The target is a nucleotidyltransferase family protein from Leptolinea sp., possibly a single domain of it.

Target sequence: MCMNNRLPMLINKIEGSKTELIDRFHIKQLSLFGSYIRGTETPESDLDILVSFSILPSLFEFVDLQLFLTDLLGVKVDLVILDDLKPFLSHNILHEKINIL

The site combines a helical face near the N-terminus, a strand near the C-terminus and neighboring loops. The binder is a nanobody, numbered sequentially along the chain rather than by an antibody scheme.

Starting nanobody: QVQLQESGGGLVQAGGSLRLSCKASGIVFRTATMTWYRQAPGKERELVALILISGNALTVDSVKGRFTISRDNVQNTVYLEMNNLKPEDTAVYYCNAYNDAEDVLYWGQGTQVTVSS

Computed backbone of the complex, before any changes:
């Protein structure tokens, strides 16, 4: 029962850290997509997160953000920069996403 | 217990509107994140919309601009207003509650929405 669908909990945690995500990590937009939104995730699935930034991060800062989100959420996180992957995203993936920030 | 009771489903023609309700009892509603999911025949259950305790309402892009989630903390009820309905919106719609203090998820029984062409 409690383990079936953790998506509302994950979204609540992201919202609760909104100030730090914006102020420390300069996130402009954060969206979830992929198997968690479709309800097809497995225990091995990454949580797919699309991000854009008001100030472009260094590679270290990007890894730091990935680690921060993994620790906050307690699941493996796959971060994708929205602008870098727009040409490669399928129409269905973009159609399915939910914007958190 | 906790009970979540969905209502407001039914048969509607494409382009029409419905308002779903989910009344909660046995939980501290004002501190629960309320979520709508749907499940179409032969498909997995998918997220539609949620409303956080802050009042921030989020919807998936596929229904953005057509569906609106809201809550009434006095009536312990969450709503899903569905406009410009399409046949692909046909599904059983489920209400879900997550209370962070209890770290527990609760599910309703679902209400059928059928959109005819």
């Amino acid at each position: 029962m409690c383990m079936n669908n953790r998506l509302p909990m994950l979204i609540n945690k992201i919202e609760g850290s909104k100030t730090e995500l914006i102020d420390r990590f300069h996130i402009k937009q954060l969206s979830l997509f992929g198997s968690y939104i479709r309800g097809t995730e497995t225990p091995e699935s990454d949580l797919d997160i699309l991000v854009s930034f008001s100030i472009l991060p260094s590679l270290f800062e990007f890894v730091d953000l990935q680690l921060f989100l993994t620790d906050l959420l307690g699941v493996k996180v796959d971060l994708v920069i929205l602008d870098d992957l727009k040409p490669f995203l399928s129409h269905n993936i973009l159609h399915e996403k939910i914007n958190i920030l | 217990q906790v009970q979540l009771q969905e209502s407001g489903g039914g048969l509607v023609q494409a382009g029409g509107s419905l308002r779903l309700s989910c009344k909660a009892s046995g939980i501290v509603f004002r501190t629960a994140t309320m979520t709508w999911y749907r499940q179409a025949p032969g498909k997995e259950r998918e997220l539609v919309a949620l409303i956080l305790i802050s009042g921030n309402a989020l919807t998936v892009d596929s229904v953005k601009g057509r569906f609106t989630i809201s809550r009434d903390n006095v009536q312990n009820t969450v709503y899903l207003e569905m406009n410009n309905l399409k046949p692909e919106d046909t599904a059983v719609y489920y209400c879900n509650a997550y209370n962070d203090a209890e770290d527990v998820l609760y599910w309703g029984q679902g209400t059928q929405v059928t959109v005819s062409s």

All structures and outcomes here are computed, and none has been checked by experiment.

At the start, the nanobody's framework supplies much of the interface. Its L47 and V60 rest on target I98, D61 and S62 form backbone hydrogen bonds with target K97 and H95, and Y37 hydrogen-bonds to target N5. In CDR2, L50 meets target I11, L52 and N56 meet target E15, and L58 lies on target I98 and I100. In CDR3, Y98 covers target P8 and M9, and L105 touches target N5. Replacements are always in the nanobody, and each variant is compared with the baseline, the best design up to that point.

The N56R variant is predicted to bind less strongly than the baseline. In CDR2, asparagine's hydrogen bond to target E15 becomes a salt bridge, and arginine also reaches the backbone of target I100. Elsewhere, nanobody T33 gains contact with target P8, while L47 loses target L7. The charge pairing looks favorable, so the contacts do not readily explain the decline.

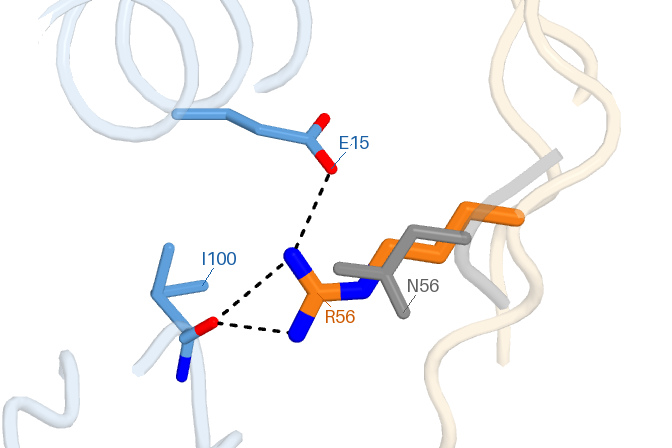
N56R beside target E15 and I100, with the old side chain gray, the new one orange and target residues blue. These views use one predicted model apiece and draw its polar contacts as dashes; the text counts only contacts that most of the models share.

Taken together, L52F+I53V+N56R+L105N appears to leave predicted binding about the same. The ring of F52 lies on target P8, I11 and N12, whereas leucine touched E15. R56 forms a salt bridge with target E15, and position 53 has no lasting contact either way. In CDR3, N105 adds hydrogen bonds to target N4 and the backbone of N5. The added contacts bring no net gain, and the starting design remains the baseline.

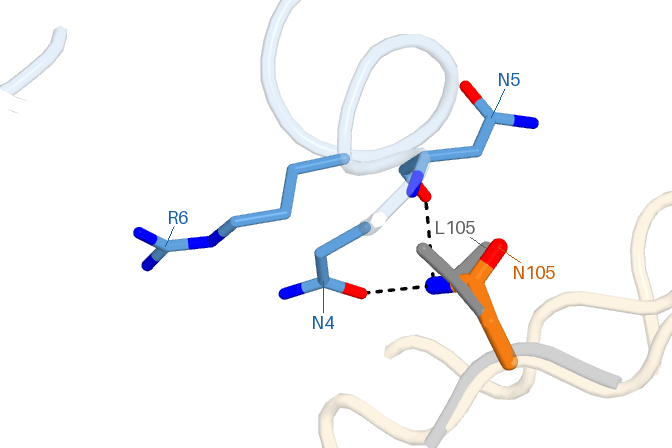
L105N near target N4, N5 and R6, with the earlier binder laid onto the new pose.

T33N+S54D+L58F+V104L is predicted to impair binding. N33 in CDR1 settles against target P8, and position 104 stays off the interface. F58 extends leucine's contacts to target I11 and E15, but nanobody L47 and V60 lose target I98. D54 puts a negative charge near target E15, which serine only grazed. Repulsion or disturbed packing around I98 could be responsible, though neither is isolated.

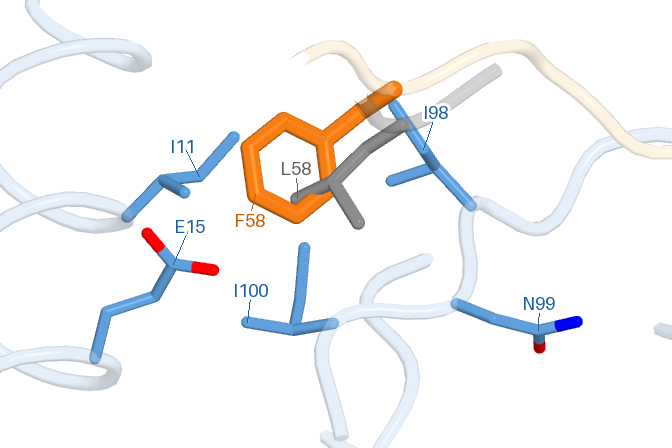
L58F among target I11, E15, I98, N99 and I100.

With V28S+T33V+N56R+L105N, predicted affinity rises, and this variant becomes the baseline. Position 28 in CDR1 has no lasting target contact, and V33 only brushes target P8 and N12, as threonine did. R56 pairs with target E15 and bonds to the backbone of I100, despite the nearby positive charge of K18. N105 keeps leucine's contact with target N5 and adds a hydrogen bond to its backbone, a plausible advantage of an amide here. Since N56R alone fares worse, the gain belongs to the combination.

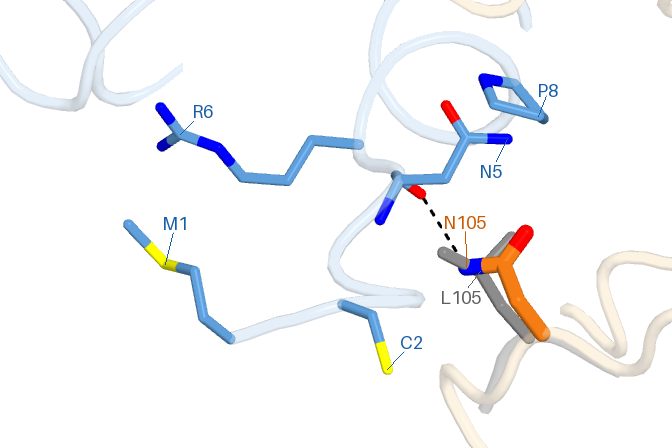
L105N with target M1, C2, N5, R6 and P8.

Modelled in complex with the target, L50H+Y98F is seemingly a weaker binder. H50 keeps leucine's contact with target I11 and adds P8, while F98 covers target P8 and M9 just as tyrosine does. A polar imidazole may suit this hydrophobic patch poorly, or the tyrosine hydroxyl may matter, but the contacts do not settle it.

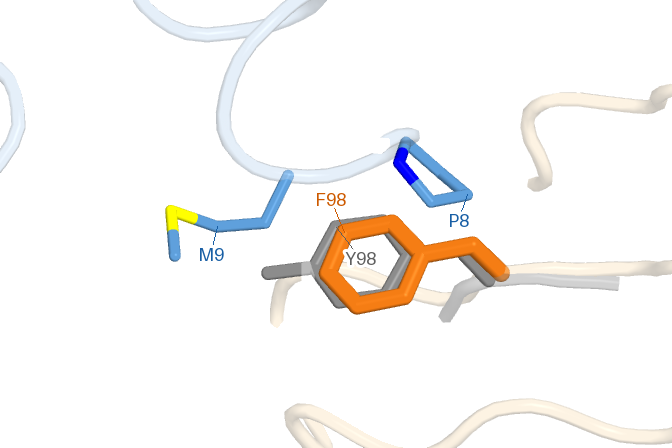
Y98F against target P8 and M9.

It seems from the model that T35K binds far less strongly than the baseline. Threonine in CDR1 sits lightly against target P8, whereas lysine only skims N5. Nanobody Y37 loses its hydrogen bond to target N5, L50 leaves I11 and E44 leaves T40, although other contacts form. A long, charged side chain probably fits badly here and shifts its neighbors' hold on the target.

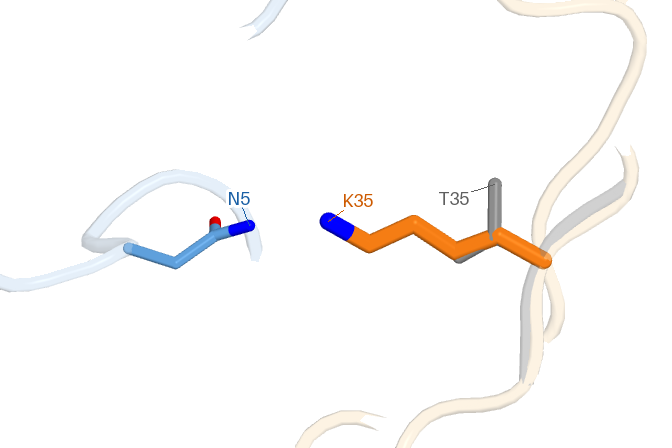
T35K near target N5, with the earlier binder laid onto the new pose.

As a set, R30S+V33I+L52F+N105H appears to strongly disfavor binding, and the model finds no reliable placement for the nanobody. In the baseline, R30 is off the interface, V33 brushes target P8 and N12, L52 touches target E15, and N105 bonds to the backbone of target N5. Histidine may fail to reproduce that bond, or larger side chains may crowd the helix, but there are no dependable new contacts to check.

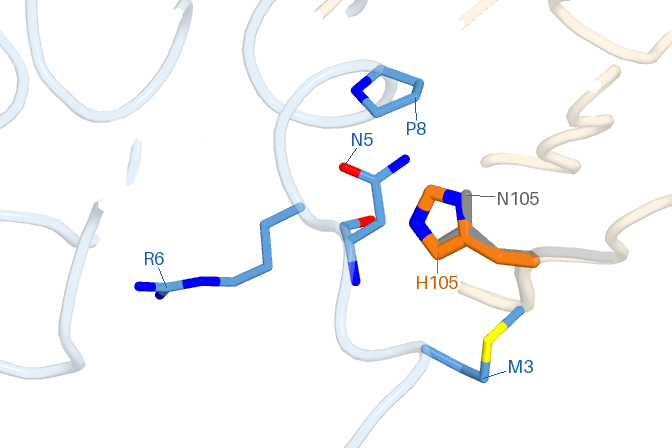
N105H near target M3, N5, R6 and P8, with the variant laid onto the earlier design's pose.

L50D+Y98N is predicted to impair binding severely, leaving the arrangement of the complex uncertain. It removes the leucine on target I11 and the aromatic ring on target P8 and M9. Small polar side chains would cover these nonpolar residues poorly, and burying aspartate is costly, though the two effects cannot be separated.

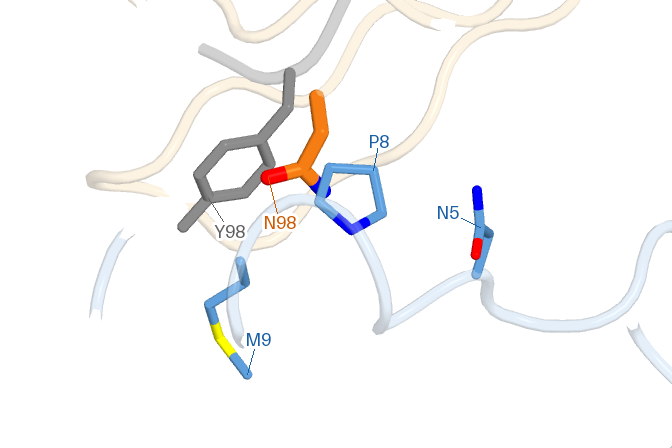
Y98N with target N5, P8 and M9.

With V33D, predicted affinity roughly matches the baseline, which is kept. Aspartate rests on target P8, where valine made only glancing contact with P8 and N12. Nanobody T35 gains a hydrogen bond to target N5 and E44 a salt bridge with R38, while V60 loses I98. Tolerance of a charge suggests that position 33 is not tightly buried.

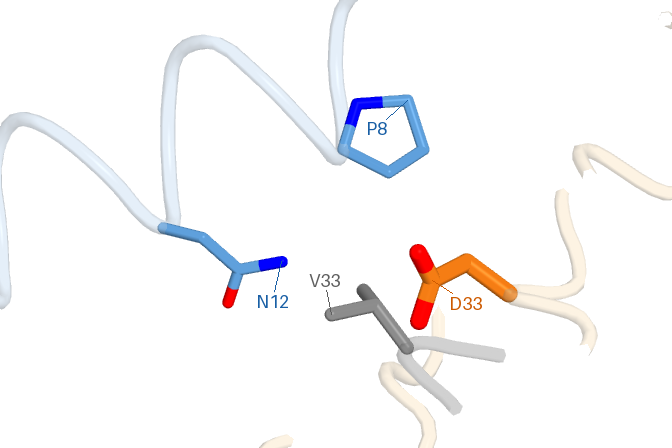
V33D beside target P8 and N12.

The modelled L52F+I53V variant is seemingly a stronger binder and becomes the baseline. F52 keeps leucine's contact with target E15 and also reaches I11, while position 53 still has no lasting contact. Broader coverage of the helix by the ring is the likelier cause, although V53 could act indirectly. The same pair appears in an earlier neutral variant lacking V28S+T33V, so its value may depend on the surrounding residues.

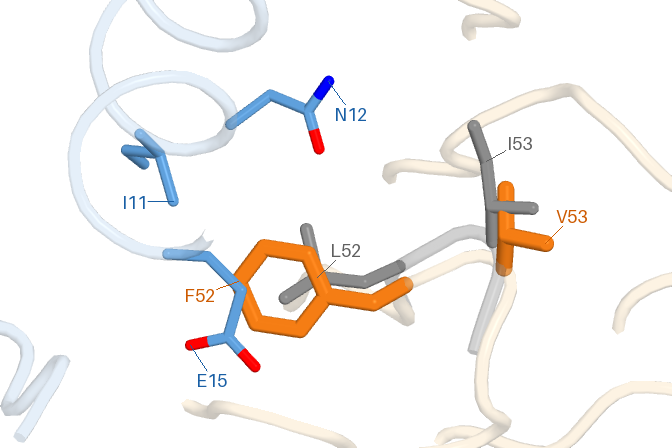
L52F+I53V with target I11, N12 and E15.

N96K+D100N is predicted to bind far less strongly than the baseline. In CDR3, K96 hydrogen-bonds to target N5, where asparagine lightly touched N5 and P8. Position 100 trades a faint contact with target N12 for one with M9. Nanobody Y37 loses its own bond to target N5, and L47 loses L7. As with T35K, a lysine near N5 may displace existing interactions, though D100N could contribute.

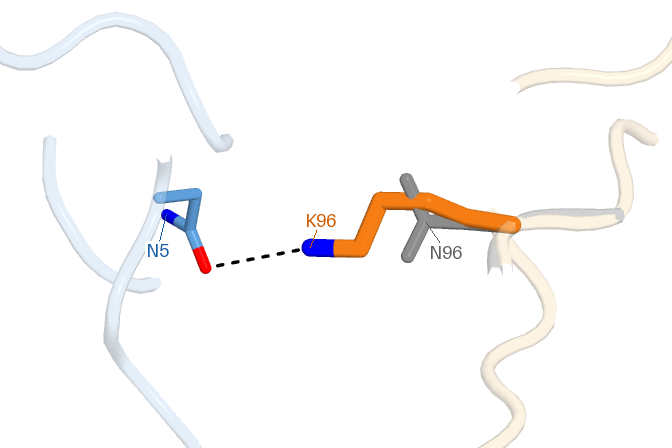
N96K beside target N5, with the earlier binder laid onto the new pose.

Taken on its own, R30S appears binding-neutral in the prediction and is not carried forward. Neither side chain at this CDR1 position holds a contact with the target, and the only addition is nanobody E46 touching target R38. This suggests that R30S is not the main cause of the large drop with R30S+V33I+L52F+N105H.

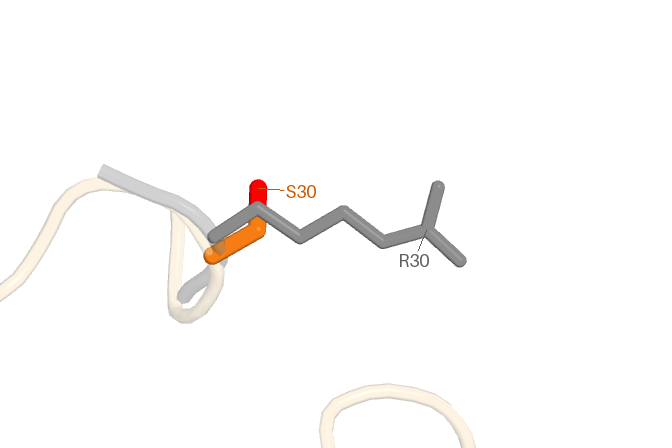
R30S, with no target residue close enough to be drawn.

F52K+N105V is predicted to weaken binding greatly, and no convincing complex emerges. Lysine takes away the ring lying on target I11 and E15, and any attraction to E15 seems not to compensate. Valine cannot make a side-chain hydrogen bond to the backbone of target N5. Either loss could matter, although the starting design docks with nonpolar leucine at 105.

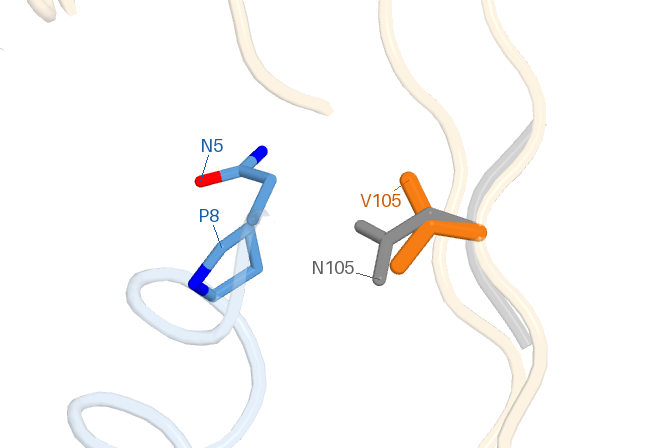
N105V near target N5 and P8, with the variant laid onto the earlier design's pose.

With R56V+Y98K, predicted affinity falls far below the baseline, and the nanobody's position is again uncertain. Valine can supply neither arginine's salt bridge to target E15 nor its bond to the backbone of I100. Lysine puts a charge where tyrosine covered target P8 and M9. Two separate parts of the interface are altered, so their shares of the loss are unknown.

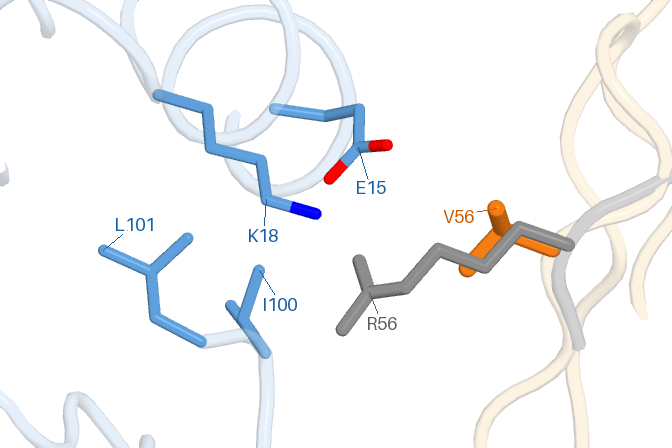
R56V near target E15, K18, I100 and L101, with the variant laid onto the earlier design's pose.

The modelled F52S variant is seemingly a much weaker binder. Serine hardly reaches target E15 and loses phenylalanine's contact with I11. As a single replacement, it gives direct support to the idea that this stretch of helix needs a large nonpolar side chain over it.

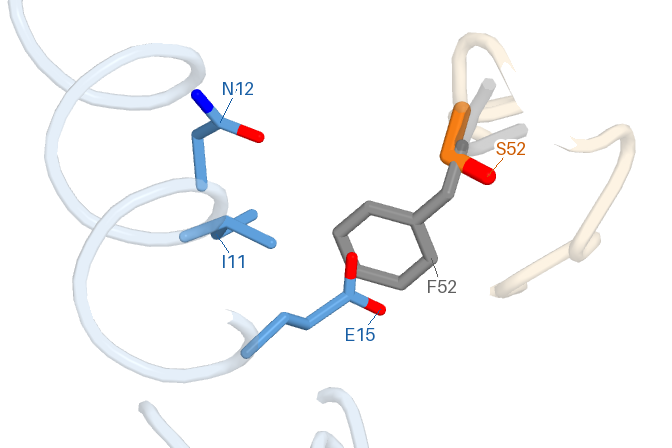
F52S facing target I11, N12 and E15.

The D100P variant is predicted to bind more strongly than the baseline and replaces it. Proline, like aspartate, only grazes target N12, so direct contacts do not explain the gain. It may stiffen CDR3 in a useful shape, or removing the negative charge may help.

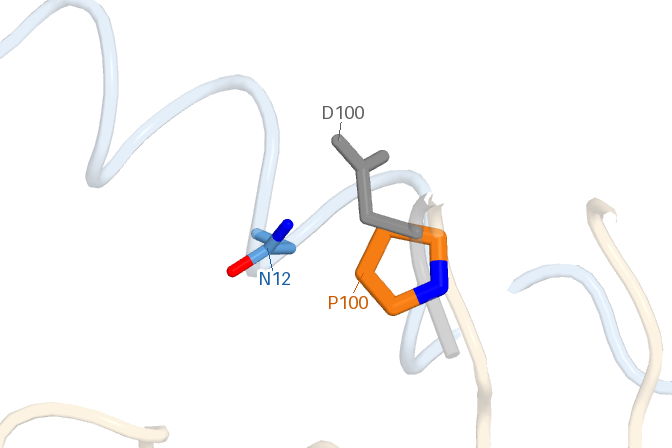
D100P beside target N12.

The best design overall carries V28S+T33V+L52F+I53V+N56R+D100P+L105N. It is predicted to bind far better than the start, with a confidently modelled interface.

Final nanobody: QVQLQESGGGLVQAGGSLRLSCKASGISFRTAVMTWYRQAPGKERELVALIFVSGRALTVDSVKGRFTISRDNVQNTVYLEMNNLKPEDTAVYYCNAYNPAEDVNYWGQGTQVTVSS

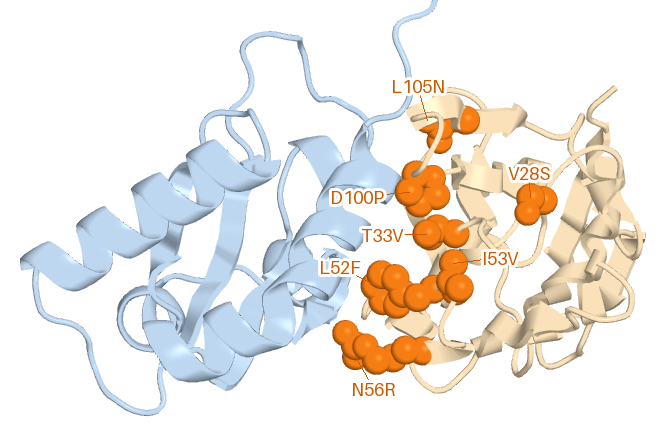
The whole final complex, with the target pale blue, the binder pale orange and side chains that differ from the start as orange spheres.

The predictions favor a binder that covers the target's helical face with nonpolar side chains: leucine at 50 on P8 and I11, phenylalanine at 52 on I11 and E15, and tyrosine at 98 on P8 and M9. Nanobody L47, L58 and V60 hold target I98, while D61 and S62 bond to the backbone of target K97 and H95. Of these supporting residues only L58 is ever varied, so their role is inferred mainly from structure.

Around this core, the favored design uses arginine at 56 for target E15 and the I100 backbone, and Y37 and N105 for hydrogen bonds to target N5, though R56 and N105 appear in an improved design only in combination. Proline is favored at 100, while positions 30 and 33 tolerate some change. The predictions argue against lysine at 35 and serine at 52. Less certainly, because the replacements come in groups, they also disfavor lysine at 96, acid at 54 near target E15, and polar or charged replacements at 50, 52 and 98.